# Substitutions in a nanobody against an ImmA/IrrE family metallo-endopeptidase

The target is an ImmA/IrrE family metallo-endopeptidase from Lachnospiraceae.

Target sequence: MMALESSNLEIIKDTVLKLVEKYNTRNPFEIADYLDMIIQKNDLGKYSGYYIEYEGVPCICINSRITDKKYIDIVLAHEVGHGILHKGSECMFFGGTLFNLAKPEKEANIFAAELLISDKIIIENPGLNKEQLASLTGYKEKLFDFKEW

Starting nanobody, numbered sequentially along the chain: EVQLVESGGRLVRTGGSLRLSCAASGFTFSSYGMGWFRQAPGKEREVVAAISSDDTFDWHADFVKGRFTISRDNAKNTVYLQMNSLKPEDTAVYYCAARNSENLRLRPEIYDYWGQGTQVTVSS

Computed backbone of the complex, before any changes:
Amino acid sequence: MMALESSNLEIIKDTVLKLVEKYNTRNPFEIADYLDMIIQKNDLGKYSGYYIEYEGVPCICINSRITDKKYIDIVLAHEVGHGILHKGSECMFFGGTLFNLAKPEKEANIFAAELLISDKIIIENPGLNKEQLASLTGYKEKLFDFKEW
Amino acid sequence: EVQLVESGGRLVRTGGSLRLSCAASGFTFSSYGMGWFRQAPGKEREVVAAISSDDTFDWHADFVKGRFTISRDNAKNTVYLQMNSLKPEDTAVYYCAARNSENLRLRPEIYDYWGQGTQVTVSS
Repeated sequence: MMALESSNLEIIKDTVLKLVEKYNTRNPFEIADYLDMIIQKNDLGKYSGYYIEYEGVPCICINSRITDKKYIDIVLAHEVGHGILHKGSECMFFGGTLFNLAKPEKEANIFAAELLISDKIIIENPGLNKEQLASLTGYKEKLFDFKEW
Repeated sequence: EVQLVESGGRLVRTGGSLRLSCAASGFTFSSYGMGWFRQAPGKEREVVAAISSDDTFDWHADFVKGRFTISRDNAKNTVYLQMNSLKPEDTAVYYCAARNSENLRLRPEIYDYWGQGTQVTVSS
């Protein structure tokens, strides 16, 4: 029998692959739009973003202080992950995306990594380490810690 | 009457540049999100770029790869699409569209108003 953590990772990856196939995109803005999620920008101080369902409406807020477009994609993919994986919960997660390792945050980071980093990128660049892949893609190296190799 | 009038489409060579303009009237422009869409023969209409009503949030489709830039001038009720490094596959009718929402949206079926389109043709 598969270990619980191993089974959980496979479920998250399968969920991402189904979304990508259904909507023919890995772009987190396009995914959120297809899911009718509201995306807003506000000044959130030190926090990167949050996800909330308010009266049944999924809402994502991204910190308006963030200007790095690749990091915005990570934050958005992470919050979309909450909307899919943690549906029906009131989830307000404040803090730096990728650095909170509580189980729901880890799951959202895995979702973000699987969405943004296709297996094709890994397969087509077999000699590159995480730092080199981060440089190639423009994503923060920490994101690659959540990608299953 | 709501009107969106696109202009600037023409024939250009591969690698060339164009700037499309869309003049809006008949609604409070600064309250509307705007988008540029395109439709090539035999294909579905697809989003190229979108911008929020207050110009604080923009988005561009992956297939433009930093070659296109959406912008707006709320004082002139105009939205623009700067198109650089044009390729033959960019050949399409380009449409301006508006949605009564502050938020950025991407799917064409939820936009309220559409222009007539302007033809962009990129030759080899």

All structures and binding effects described here are predicted by computer, and none has been measured in an experiment.

## Variant 1: R105K

R105K, in the nanobody's CDR3 loop, is predicted to impair binding severely. R105 forms salt bridges with the target's D33 and D36, whereas the lysine variant cannot be placed reliably on the target. Since lysine keeps the positive charge, the difference probably lies in arginine's reach and its broad guanidinium group, which can span neighboring carboxylates. The starting design is retained.

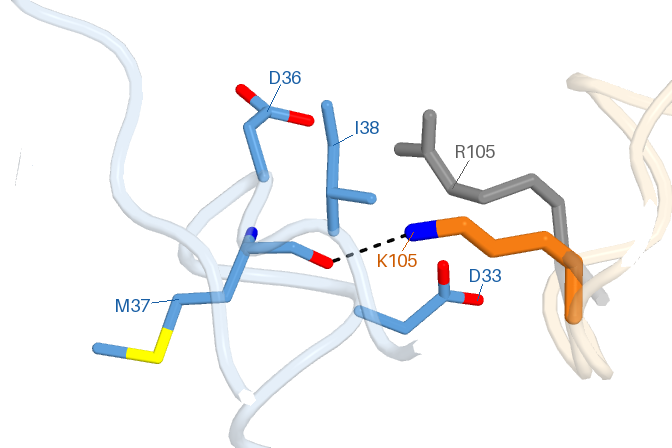
R105K is shown near target D33, D36, M37 and I38, with the old side chain gray, the new one orange and target residues blue. Only one of the repeated predictions is pictured each time, with dashes for its possible hydrogen bonds; the text goes by what most predictions agree on, which may be fewer bonds.

## Variant 2: L104R

With L104R, also in CDR3, predicted affinity is far lower than for the starting design. L104 has no consistent partner on the target, and the variant's binding position is uncertain, so contacts do not explain the loss. A long, charged side chain may disturb the loop's shape.

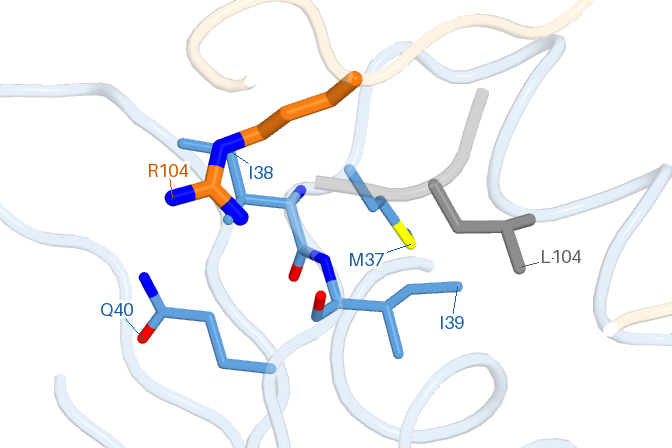
The L104R variant is laid onto the earlier design's pose, beside target M37, I38, I39 and Q40.

## Variant 3: I110R

The CDR3 substitution I110R makes the nanobody much less likely to bind, by the model. I110 only grazes the target's D33, and with arginine no convincing complex emerges. So faint a contact explains little, but the result cautions against assuming that any positive charge near an acidic patch will help.

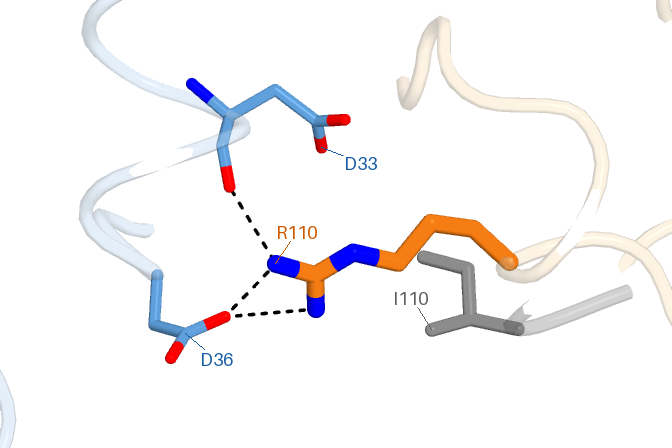
I110R is shown with target D33 and D36.

## Variant 4: D58E

D58E, in CDR2, leaves predicted affinity about the same. Neither aspartate nor the longer glutamate makes lasting contact with the target, and the charge is preserved, which plausibly explains the tolerance. The starting sequence remains the best design so far.

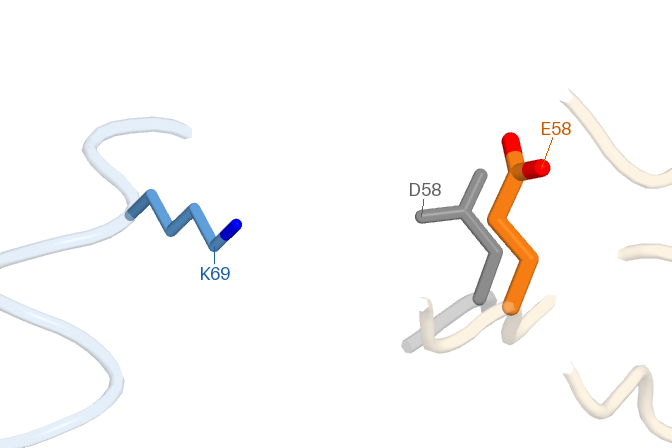
D58E is shown with target K69.

## Variant 5: L106Y

L106Y, in CDR3, gives a far poorer predicted binder. L106 rests against F29, E30 and D33 on a target helix, while its backbone hydrogen-bonds to D33. With tyrosine, the model finds no dependable arrangement. The rigid ring may be too bulky to fit while keeping the backbone close to the helix.

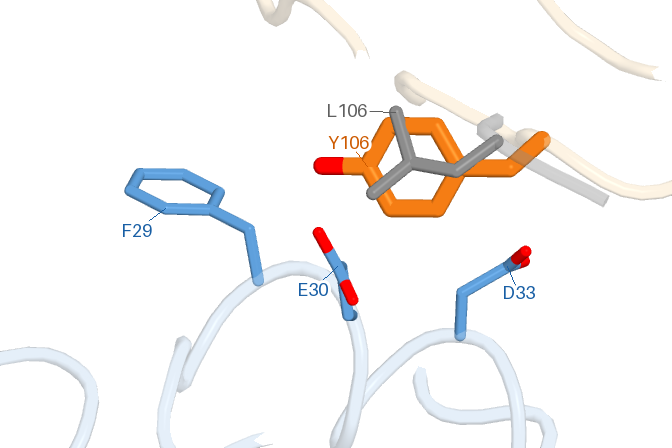
L106Y appears beside target F29, E30 and D33.

## Variant 6: W59N

Predicted affinity is much lower after the CDR2 substitution W59N. W59 lies against the target's F29 and E30, but the asparagine variant has no well-defined binding position. A small polar amide is probably a poor partner for the nonpolar ring of target F29.

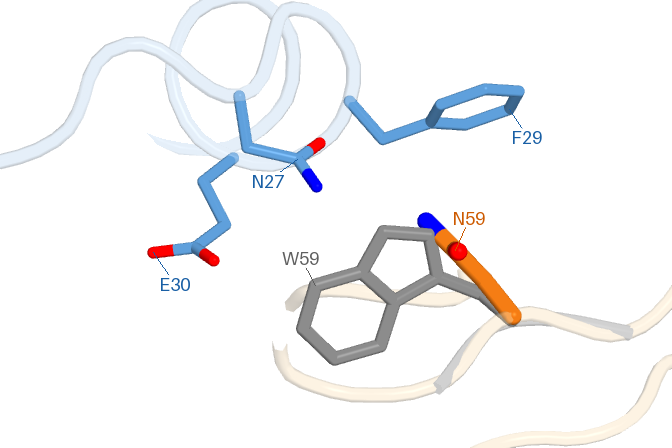
The W59N variant is superimposed on the earlier design's pose, with target N27, F29 and E30.

## Variant 7: R105S

By the model, R105S leaves the nanobody far less likely to bind. It removes the CDR3 arginine that pairs with target D33 and D36, and no trustworthy complex results. Serine can form hydrogen bonds, but it is uncharged and presumably too short to reach these aspartates.

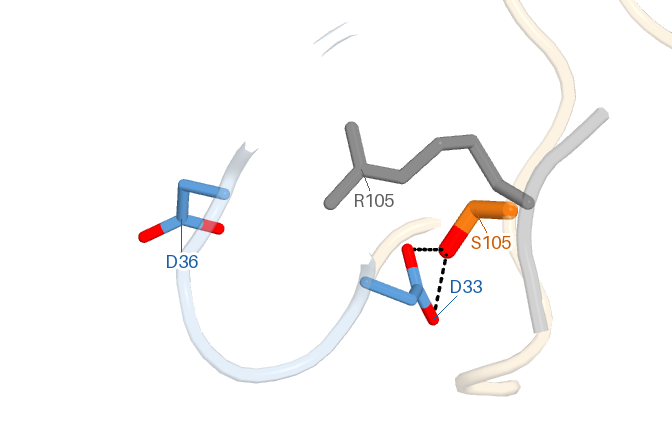
R105S is drawn with target D33 and D36.

## Variant 8: R105Y

R105Y, at the same position, is predicted to impair binding greatly. Tyrosine offers size and a hydroxyl group, yet it cannot reproduce arginine's salt bridges to target D33 and D36, and the nanobody's placement becomes uncertain. Filling the space appears to be insufficient, and R105 stays.

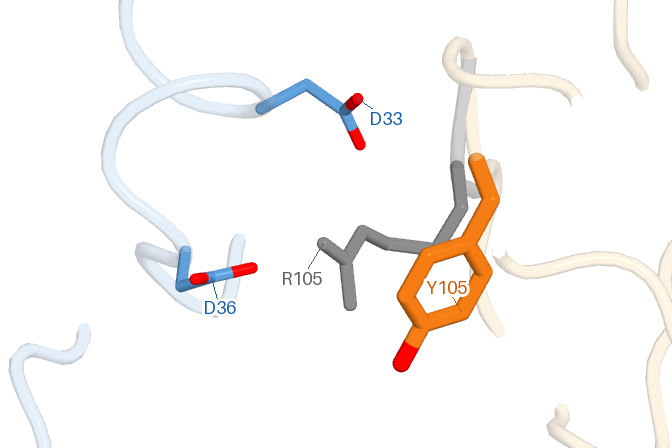
The R105Y variant is overlaid on the earlier design's pose, near target D33 and D36.

## Variant 9: W59F

W59F, in CDR2, is predicted to improve binding over the starting design. Tryptophan touches target F29 and E30, while phenylalanine in this variant sits against F29 alone. No added contact accounts for the gain. The smaller ring may simply fit more comfortably while keeping the nonpolar character that asparagine lacks. This variant becomes the best design so far.

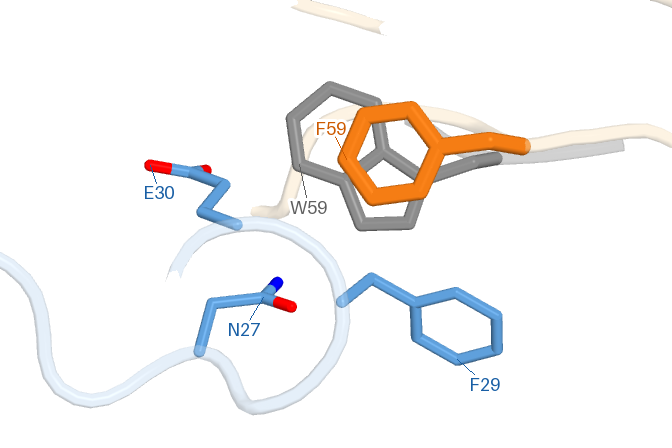
W59F is shown beside target N27, F29 and E30.

## Variant 10: F57L

Adding F57L, also in CDR2, gives a far better predicted binder than W59F alone. F57 contacts the target's helical F29 and its strand residues I39 and K41. Leucine gives up F29 and lies along I39, Q40 and K41. Its smaller, branched side chain may follow the strand's surface more closely than a flat ring can. The best design so far now carries both F57L and W59F.

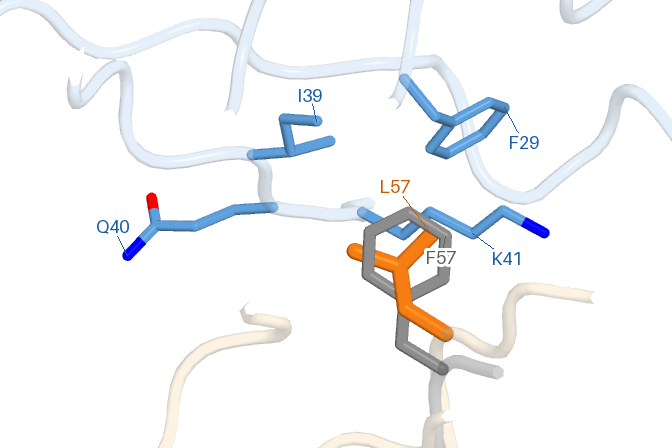
F57L appears with target F29, I39, Q40 and K41.

## Variant 11: R105K

Made in this new background, R105K results in much lower predicted affinity. Here the CDR3 arginine hydrogen-bonds to the backbone of target D33, besides forming salt bridges with D33 and D36. Lysine merely brushes target D33 and M37. This supports the inference that the site depends on arginine's geometry as well as its charge.

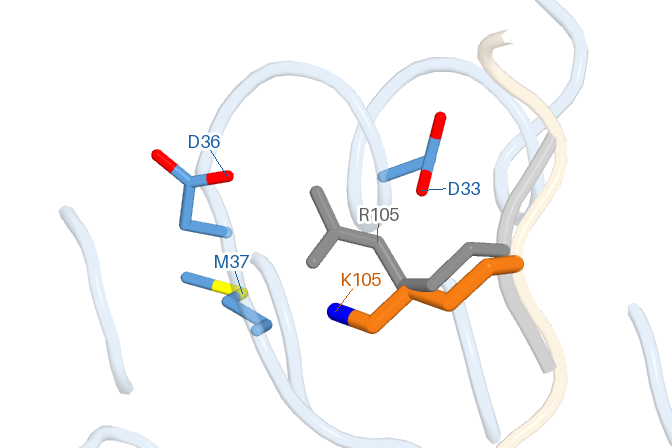
R105K is drawn beside target D33, D36 and M37.

## Variant 12: R105N

The R105N variant is a much poorer predicted binder than the best design so far. Arginine's salt bridges to target D33 and D36 disappear, along with its bond to the D33 backbone, and the model cannot settle on a complex. Asparagine can donate hydrogen bonds, but its short, neutral side chain seems unable to stand in for arginine.

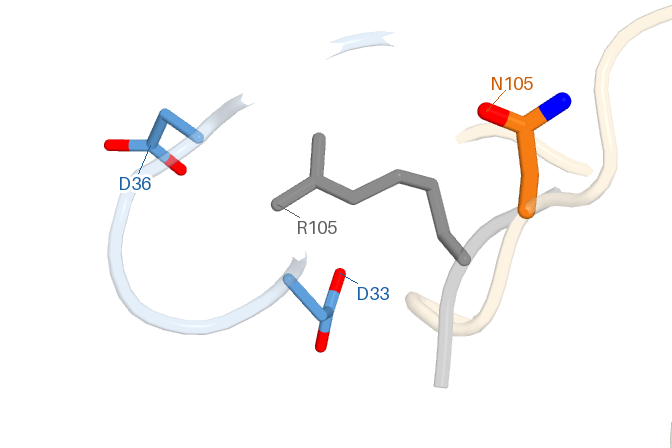
R105N is shown near target D33 and D36.

## Variant 13: L106V

Shortening a CDR3 side chain with L106V is predicted to impair binding sharply. Valine still touches target E30 and D33, but loses leucine's contact with F29 and the backbone hydrogen bond to D33. New contacts elsewhere, from nanobody F59 to target N27 and from nanobody R105 to target D33, do not compensate. Together with L106Y, this suggests a narrow size preference, with valine too short and tyrosine too large. L106 is kept.

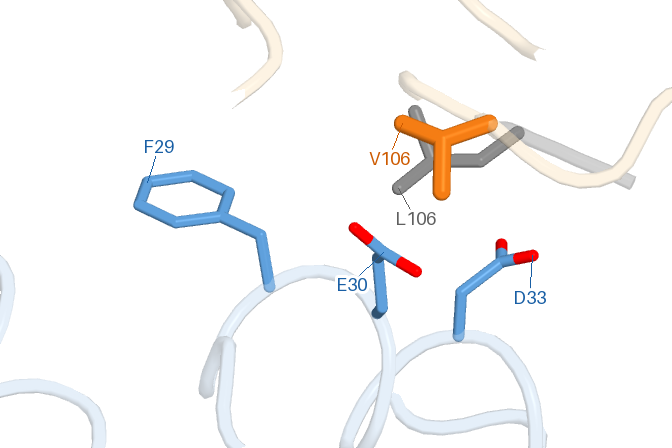
L106V appears with target F29, E30 and D33.

## Variant 14: F59W

F59W restores the original CDR2 tryptophan, and predicted affinity is lower. In the best design so far, F59 contacts target F29 and E30, and tryptophan meets the same residues, so the contacts do not explain the difference. The preference for phenylalanine nevertheless holds with either phenylalanine or leucine at nanobody position 57.

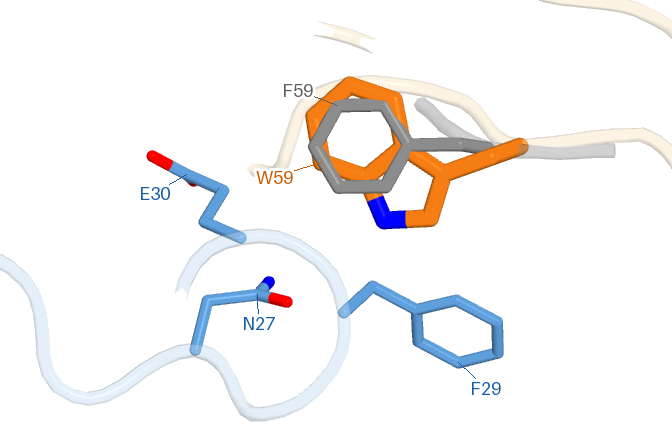
F59W is drawn with target N27, F29 and E30.

## Variant 15: F59A

With F59A, the nanobody is less likely to bind, by the model. Alanine keeps contact with target F29 but no longer reaches E30. Meanwhile, target N27 gains a hydrogen bond with the backbone of nanobody H60 and packing against nanobody D62. These contacts may partly offset the missing ring, and alanine avoids placing a polar group against target F29 as asparagine would. F59 is kept.

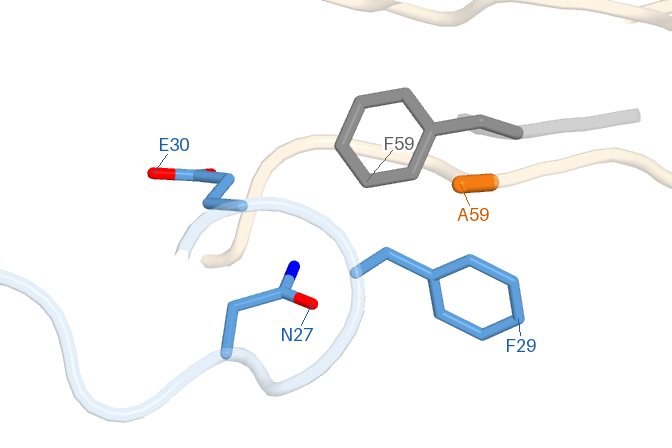
F59A is shown near target N27, F29 and E30.

## The design carried forward

The best design overall is variant 10, which combines F57L and W59F. It is a far better predicted binder than the starting nanobody, although confidence in its modelled interface is only moderate.

Final sequence: EVQLVESGGRLVRTGGSLRLSCAASGFTFSSYGMGWFRQAPGKEREVVAAISSDDTLDFHADFVKGRFTISRDNAKNTVYLQMNSLKPEDTAVYYCAARNSENLRLRPEIYDYWGQGTQVTVSS

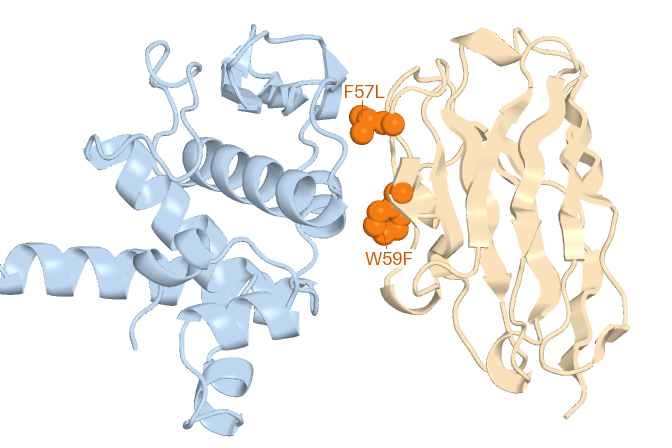
The whole final complex shows the target in pale blue and the nanobody in pale orange, with the side chains changed by F57L and W59F as orange spheres.

## What this target wants from a binder

The predictions favor a CDR3 that presents arginine to the target's acidic D33 and D36. Nanobody R105 and R107 both form salt bridges there, and R107 also lies against target Y34. Between them, leucine is favored at position 106, where it reaches target F29 while its backbone bonds to D33.

In CDR2, the predictions favor nonpolar side chains of moderate size: leucine at 57, along the target strand from I39 to K41, and phenylalanine at 59, against target F29 and E30. Nanobody L104 also touches target F29 in the final complex, while nanobody N103 contacts target I38 and framework D62 hydrogen-bonds to target N27, despite lying near the like-charged E30. The roles of D62, N103 and R107 rest on the modelled structure alone, since no variant changes them.

The predictions argue against replacing R105, even with lysine, and against adding arginine at 104 or 110. They also disfavor tyrosine or valine at 106, and asparagine, alanine or tryptophan at 59. This surface appears to reward closely fitting side chains and well-placed arginines more than extra bulk or charge.